Q: The target is AGAP011003-PA-like protein from Myzorhynchus. Target sequence: MVPIVERGQCIDNPKYVNTTVKIHSTSIENRMDLEFAVTRLIENPLLVTLSFLKVSIRLWLNAASGALRAPLYNRTLDFCSFLRNPGQYKLAQIIYKEIKRNGNMPTGCPISVTSYSFRGISLSQMRLPSFFIETDFILDVAGYAGAEKEPVLDSHWFGSVKKVKCTRKERC
The starting binder, which serves as the first template (the best design so far), is: GAEELARRIVALMTVLIDRSKKAPAKDRPDMGEILLDMVDTFKGRLAKADVDNMQRTIREWAAKKN

Predicted structure:
Amino acid sequence: MVPIVERGQCIDNPKYVNTTVKIHSTSIENRMDLEFAVTRLIENPLLVTLSFLKVSIRLWLNAASGALRAPLYNRTLDFCSFLRNPGQYKLAQIIYKEIKRNGNMPTGCPISVTSYSFRGISLSQMRLPSFFIETDFILDVAGYAGAEKEPVLDSHWFGSVKKVKCTRKERC
Amino acid sequence: GAEELARRIVALMTVLIDRSKKAPAKDRPDMGEILLDMVDTFKGRLAKADVDNMQRTIREWAAKKN
Repeated sequence: MVPIVERGQCIDNPKYVNTTVKIHSTSIENRMDLEFAVTRLIENPLLVTLSFLKVSIRLWLNAASGALRAPLYNRTLDFCSFLRNPGQYKLAQIIYKEIKRNGNMPTGCPISVTSYSFRGISLSQMRLPSFFIETDFILDVAGYAGAEKEPVLDSHWFGSVKKVKCTRKERC
Repeated sequence: GAEELARRIVALMTVLIDRSKKAPAKDRPDMGEILLDMVDTFKGRLAKADVDNMQRTIREWAAKKN
């Protein structure tokens, strides 16, 4: 099971960051480029992950169908602690590993004033747990900085979870 | 309303838990952690008995060594 991201939106606090998002979709591939131009040192970032799985509960009641309109996953993580030990949050770790592979992920805190660029993120490499079903999703990721939890960015990601077909050219 | 949403959540989680039981034993701790985090997210929308049953089922399954 892999995610397909159709759309991403970032609302930046320009005091801290300017974000660029590019999504490239083909019939067989979904790739993403992200850039985070950090404009101010970020101490103690607190990352809040809200996942609104827009889940189509497919009840076969003579063609009746419905979508679940409630979040299935909601976790707030200390990003500095996560960077030191990503295994603390298994679902976030799956996303993190593919993003990190494609760019200059920060190694710790504070988050430096520089650009963090991630090119060619392959969503087919984000293998989700096998219990996932095919469904639409919404993922919200909000970042906060400092002891007063000042907003840094608020991002919204829209897509679906799809089954991966096994071929000679693709890993299963 | 709220009762229908709760019923749909329980039905979905039952499917996810049942699907997780087919996974390799090496993946059980990670899947169990993610499933328990999901239960924690929506536990306030469900009857306590449903929450307790889901948590017990996930924990017992994730602890198996076979």
Structures and binding changes here are all computed, not measured: each change reflects how a structure prediction model scores that variant's interface. Trial 1 is Arg45Lys, in the binder's helix 2, where Arg45 only grazes the target's Ala70. Determine whether predicted binding rises after this mutation.

A: No, it is predicted to stay about flat, so the template is unchanged. Lys45 makes no steady contact with the target, and binder Leu5 loses its packing on Leu68. Both side chains are positively charged and sit at the margin, which probably explains the small effect.

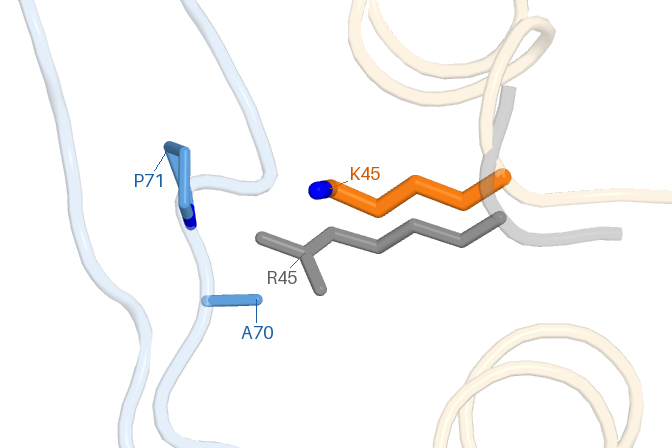
Arg45Lys near target Ala70 and Pro71, with the old side chain gray, the new one orange and the target blue. Each close-up shows one of several predicted models, with close polar atoms joined by dashes; a bond that most other predictions lack is treated as absent in the text.

Q: Trial 2 is Asp37Glu, in helix 2. Asp37 packs on target Tyr73 and Arg75 and forms a salt bridge with Arg75. Say we engineered this mutation into the binder. Gain, loss, or no real change in predicted binding?

A: Loss, by the prediction, and the template stays. Glu37 still packs on both residues and hydrogen-bonds to Tyr73, but the salt bridge is gone; only a hydrogen bond from the binder's backbone reaches Arg75. The charge is the same, so the longer side chain probably fits this spot less well.

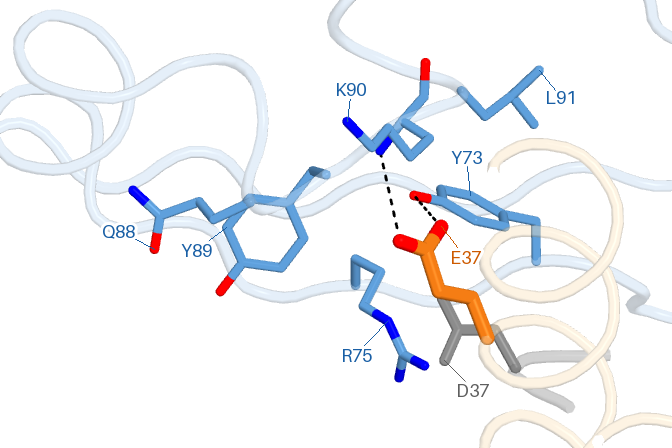
Asp37Glu beside target Tyr73 and Arg75, with Gln88 to Leu91 nearby.

Q: Trial 3 is Arg8Tyr/Thr41Met. Arg8, in helix 1, lightly touches target Gly66, Ala67 and Leu68. Thr41, in helix 2, packs on Leu72, Tyr73 and Asn74, and its side chain hydrogen-bonds to the backbone of Asn74. True or false: with this pair, the binder is no longer predicted to bind as well as the template.

A: True; it is predicted to bind far less well, and the template stays. Tyr8 packs on Trp60 and Leu68, while Met41 packs on Tyr73, Asn74 and Arg75. Met cannot replace Thr's side-chain hydrogen bond, a likely part of the loss, though the two mutations are not separated.

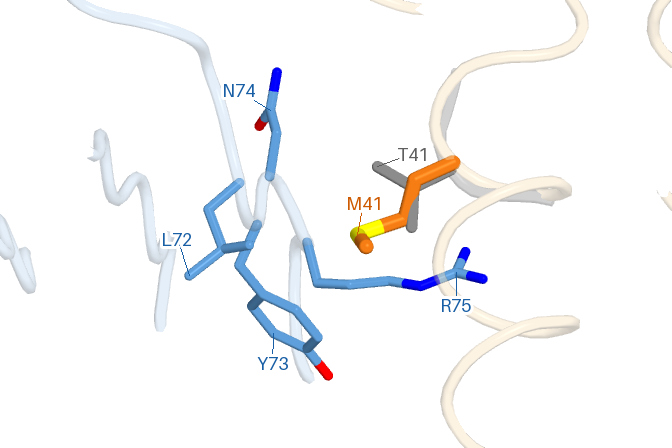
Thr41Met near target Leu72, Tyr73, Asn74 and Arg75, with the old binder laid onto the new pose.

Q: Trial 4 is Leu12Phe/Asp40Val. Leu12, in helix 1, packs on target Leu72; Asp40, in helix 2, forms a salt bridge with Arg75. Does the pair compromise predicted binding relative to the template?

A: Yes, it is expected to compromise it, so the template stays. Phe12 packs on Leu68 and Leu72, but Val40 has no steady contact with the target. An uncharged Val cannot pair with Arg75, which may account for some of the loss; this trial alone cannot assign it.

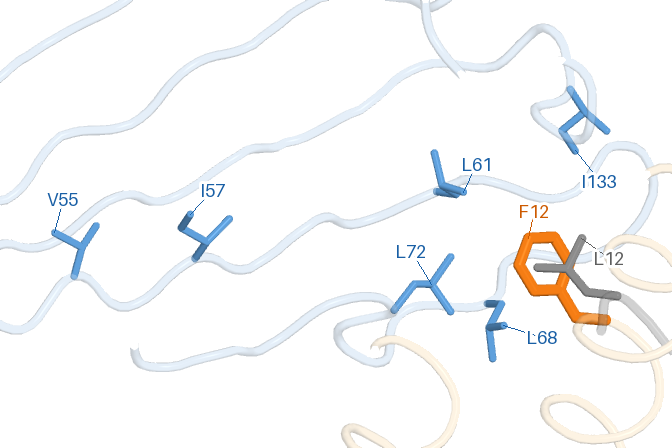
Leu12Phe among target Val55, Ile57, Leu61, Leu68, Leu72 and Ile133.

Q: Trial 5 is Arg19Gln, in helix 1. Arg19's side chain hydrogen-bonds to the backbone of target Phe131 and Phe132, and it packs on Phe131 and Ile133. What happens to predicted binding when the binder carries this mutation?

A: Binding probably deteriorates, and the template stays. Gln19 keeps only the packing on Phe131. Gln is polar but shorter than Arg and uncharged, so it seems unable to hold the same backbone contacts.

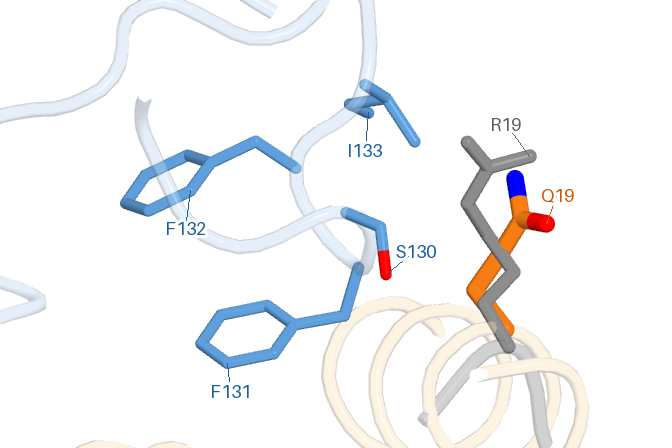
Arg19Gln facing target Ser130, Phe131, Phe132 and Ile133.

Q: Trial 6 is Leu35Gly, in helix 2, where Leu35 packs on target Phe131. Does the mutation reduce the binder's predicted affinity?

A: Yes, affinity seems to decrease, and by a large margin, so the template stays. The model does not place Gly35 reliably, so no new contacts can be read. Gly has no side chain to offer Phe131, and the lost hydrophobic packing is the likely reason.

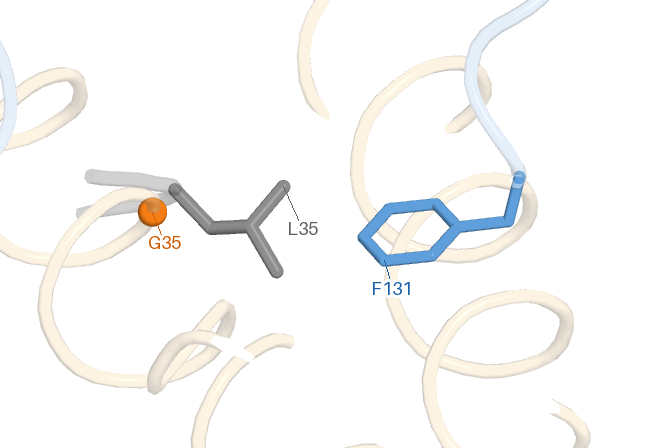
Leu35Gly opposite target Phe131.

Q: Trial 7 returns to Arg19 in the unchanged template, this time as Arg19Leu. The old contacts are again the hydrogen bonds to the backbone of target Phe131 and Phe132, and packing on Phe131 and Ile133. Determine whether predicted binding rises.

A: No, it is predicted to fall steeply, and the template stays. Leu19 packs on Phe131 but makes none of the hydrogen bonds. A purely hydrophobic side chain cannot make them, which probably matters more than the packing it retains.

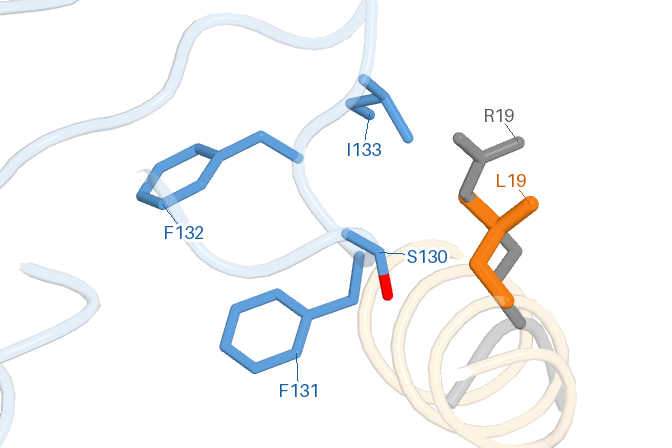
Arg19Leu facing target Ser130, Phe131, Phe132 and Ile133.

Q: Trial 8 is Leu12Gly, in helix 1, removing the side chain that packs on target Leu72. Say we engineered it into the binder. Gain, loss, or no real change in predicted binding?

A: No real change is predicted, and the template stays. Gly12 lies only loosely against Val55, Ala70 and Leu72, and the whole pose shifts. Leu5 and Ile9 now pack on Pro71 and Arg8 on Leu68, while Leu5 leaves Leu68 and Ala70 and Asp30 loses its salt bridge with Lys90. The new contacts may offset the lost ones.

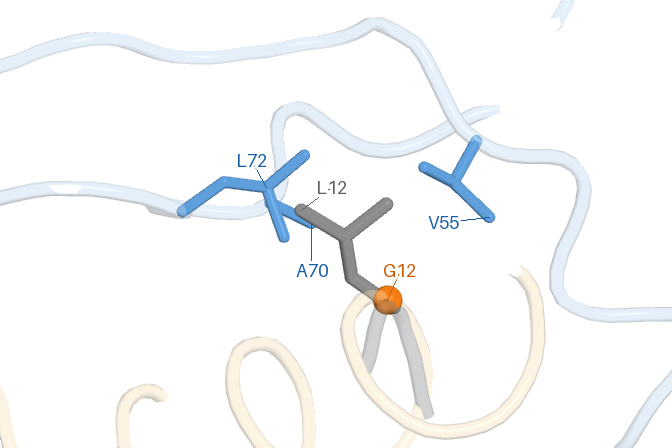
Leu12Gly near target Val55, Ala70 and Leu72, with the old binder laid onto the new pose.

Q: Trial 9 is Asp40Gln, in helix 2, at the residue that forms a salt bridge with target Arg75. True or false: with this mutation, the binder is no longer predicted to bind as well as the template.

A: True, it is predicted to bind less well, and the template stays. Gln40 makes no steady contact with the target. Asp37 gains a hydrogen bond to Tyr73, but Leu5 loses Ala70 and Met38 loses Leu72. Gln is polar but has no negative charge to pair with Arg75, the probable reason.

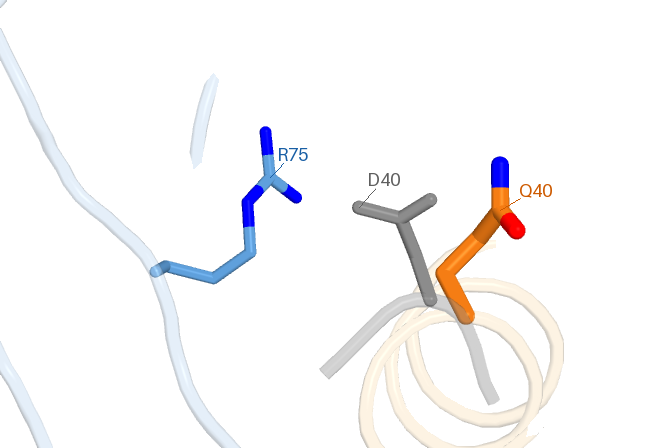
Asp40Gln near target Arg75.

Q: Trial 10 is Arg19Tyr, replacing the same helix 1 Arg that hydrogen-bonds to the backbone of target Phe131 and Phe132 and packs on Phe131 and Ile133. Does it compromise predicted binding relative to the template?

A: Yes, it is expected to compromise it severely, so the template stays. Tyr19 packs on Ile133 only, though Ile34 gains packing on Pro129. An aromatic ring apparently does not replace Arg's long, charged side chain here.

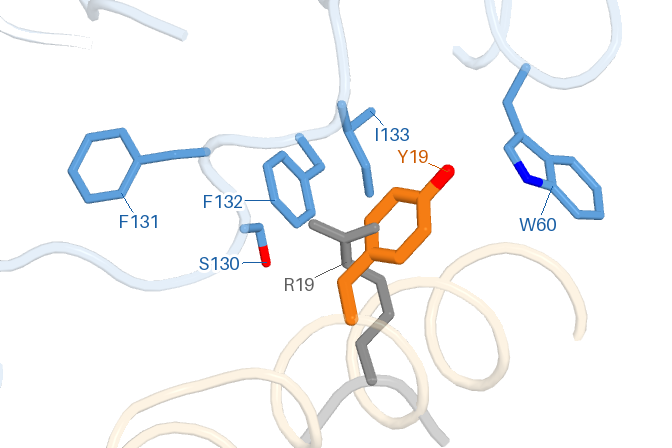
Arg19Tyr near target Trp60, Ser130, Phe131, Phe132 and Ile133.

Q: Trial 11 is Ser20Asn, in helix 1, where Ser20 packs on target Phe131. What happens to predicted binding when the binder carries it?

A: Binding probably deteriorates, and greatly; the template stays. Asn20's side chain gains a hydrogen bond to the backbone of Ser130. Yet neighbouring Arg19 loses its hydrogen bond to the backbone of Phe131 and its packing on Ile133, and Leu5 leaves Ala70. The bulkier Asn may disturb Arg19.

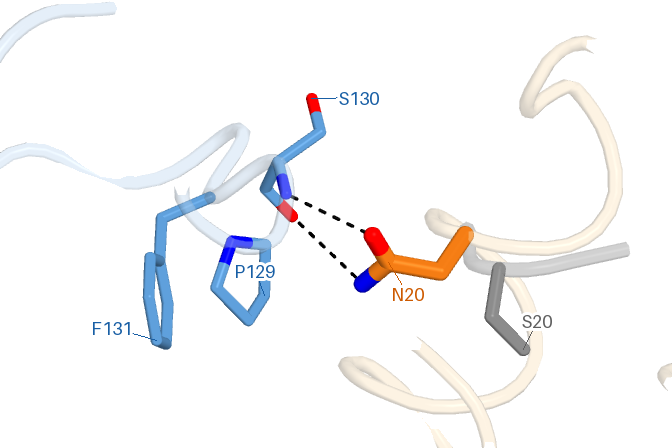
Ser20Asn near target Pro129, Ser130 and Phe131.

Q: Trial 12 is Leu12Asn/Leu35Phe. Leu12, in helix 1, packs on target Leu72, and Leu35, in helix 2, packs on Phe131. Does the pair reduce the binder's predicted affinity?

A: Yes, affinity seems to decrease, and the template stays. Asn12 packs on Leu53, Phe35 still packs on Phe131, and the pose shifts. Lys22 and Ala23 gain packing on Phe132 and Asp27 on Pro129, but Arg19 loses its packing on Phe131 and its hydrogen bond to that residue's backbone. That loss is a plausible reason, but neither mutation can be blamed alone.

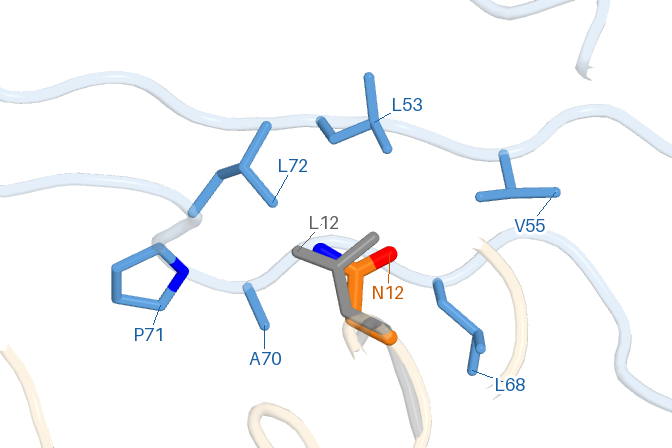
Leu12Asn near target Leu53, Val55, Leu68, Ala70, Pro71 and Leu72, with the old binder laid onto the new pose.

Q: Trial 13 is Leu12Asn/Asp30Leu. Leu12 packs on target Leu72; Asp30, in helix 2, packs on Lys90 and forms a salt bridge with it. Determine whether predicted binding rises.

A: No, it is predicted to stay about flat, and the template stays. Asn12 packs on Ala70, and Leu30 still packs on Lys90 without the salt bridge. Around them, Asp37 gains a hydrogen bond to Tyr73 but no longer packs on Arg75. The Lys90 salt bridge therefore seems dispensable, at least in this pairing.

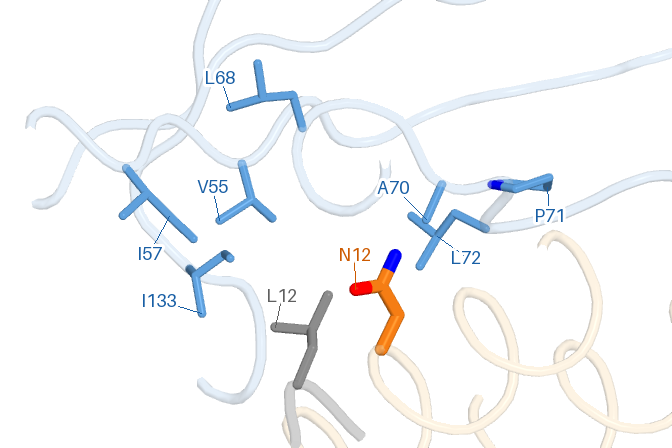
Leu12Asn near target Val55, Ile57, Leu68, Ala70, Pro71, Leu72 and Ile133.

Q: Trial 14 is Arg8Gly/Met38Ser. Arg8, in helix 1, lightly touches target Gly66, Ala67 and Leu68; Met38, in helix 2, packs on Leu72, Tyr73 and Phe131. Say we engineered both into the binder. Gain, loss, or no real change in predicted binding?

A: Loss, and a large one by the prediction; the template stays. Gly8 only brushes Trp60 and Leu68. Ser38 packs on Leu72 and hydrogen-bonds to its backbone, but no longer reaches Tyr73 or Phe131. Swapping a large hydrophobic side chain for a small polar one probably contributes, though the pair is not separated.

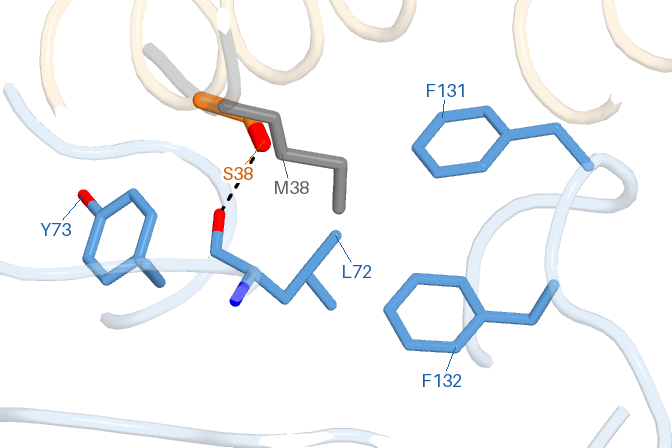
Met38Ser near target Leu72, Tyr73, Phe131 and Phe132.

Q: Trial 15 is Leu12Gly/Met38Glu. Leu12 packs on target Leu72, and Met38 on Leu72, Tyr73 and Phe131. True or false: with this pair, the binder is no longer predicted to bind as well as the template.

A: True; it is predicted to bind far less well, and the template stays. Neither new residue is placed reliably, so the contacts explain nothing directly. Since Leu12Gly alone is predicted to be neutral, suspicion falls on Glu38, whose negative charge suits a hydrophobic patch poorly.

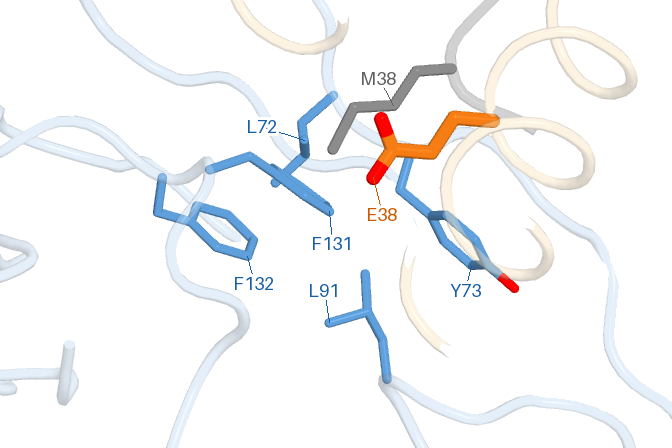
Met38Glu near target Leu72, Tyr73, Leu91, Phe131 and Phe132.

Q: Trial 16 is Val15Arg/Met31His. Val15, in helix 1, just grazes target Ile133; Met31, in helix 2, packs on Pro129, Ser130 and Phe131. Does the pair compromise predicted binding relative to the template?

A: No, it is a predicted improvement, and the design carrying both becomes the new template. Arg15 packs on Ile133, while His31 keeps Pro129 and Phe131 but drops Ser130. Arg's longer side chain may explain the firmer contact with Ile133, but the gain cannot be credited to either mutation alone.

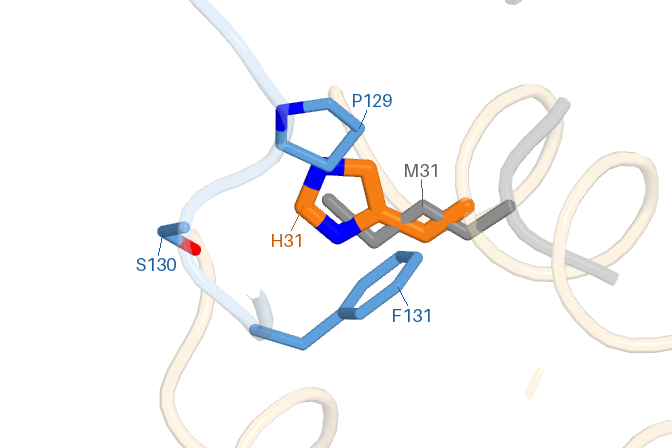
Met31His near target Pro129, Ser130 and Phe131.

Q: Trial 17 is Phe42Gln, added to the template that now carries Arg15 and His31. Phe42, in helix 2, packs on target Leu72. What happens to predicted binding?

A: Binding probably improves, and this design becomes the template. Gln42 packs on Pro71 and Leu72. Arg8 gains Leu68, Ile9 gains Pro71 and Met13 gains Leu72, while Asp30 loses its salt bridge with Lys90, Asp37 its packing on Arg75 and Thr41 its packing on Leu72. With contacts moving both ways, they do not settle the reason; a flexible polar side chain may simply suit this spot better than a bulky aromatic.

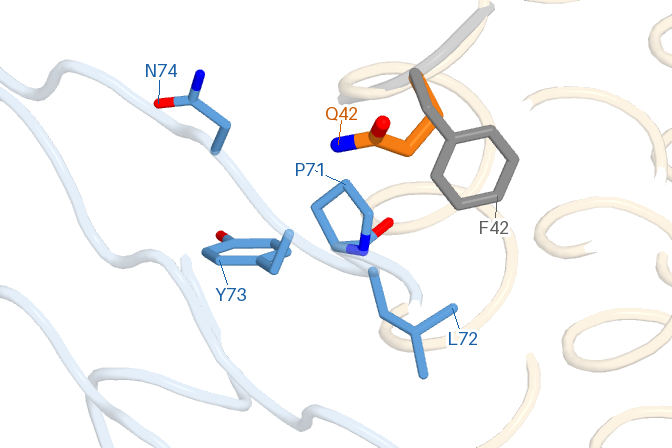
Phe42Gln near target Pro71, Leu72, Tyr73 and Asn74, with the old binder laid onto the new pose.

Q: Which design is best overall?

A: The one from trial 17, with Val15Arg, Met31His and Phe42Gln. It is predicted to bind far better than the starting binder. Its sequence is: GAEELARRIVALMTRLIDRSKKAPAKDRPDHGEILLDMVDTQKGRLAKADVDNMQRTIREWAAKKN

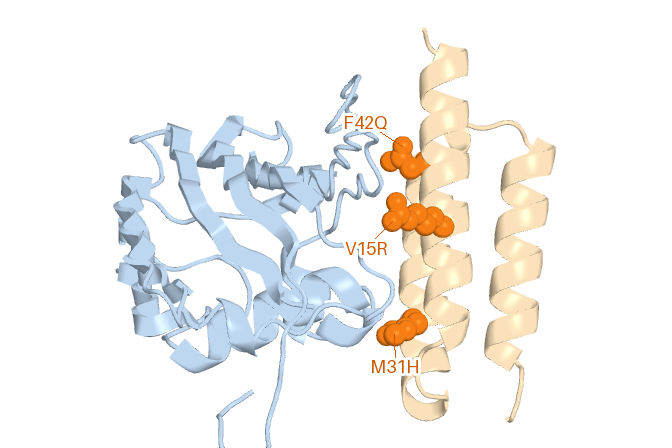
The whole final complex, with the target pale blue, the binder pale orange and the side chains that differ from the start as orange spheres.

Q: What does this target want from a binder?

A: The predictions favor a hydrophobic centre ringed by well-placed polar contacts. At the centre is target Phe131. Position 35 needs a hydrophobic side chain: Gly is predicted to be very costly, and Phe comes out worse in a pair. Met38 also looks worth keeping, since Ser and Glu both appear in much weaker pairs.

Position 19 wants Arg, which holds the backbone of Phe131 and Phe132; Gln, Leu and Tyr all lose predicted binding. Its neighbour should stay a small Ser, as Asn is predicted to be far worse despite a new hydrogen bond.

Target Arg75 calls for Asp at positions 37 and 40. Glu at 37 and Gln at 40 each weaken the prediction, so both charge and length matter. Thr41, which bonds to the backbone of Asn74, is best kept, though its replacement was tried only alongside another mutation.

Other places are more forgiving. Position 12 tolerates Gly alone, and Asn in one pair; position 45 accepts Lys; and the Asp30 salt bridge with Lys90 seems optional. Gln is favored at 42, while Arg15 and His31 are favored as a pair, their separate shares unknown. Above all, avoid trading the Arg19 or Asp40 contacts for mere bulk or uncharged polarity.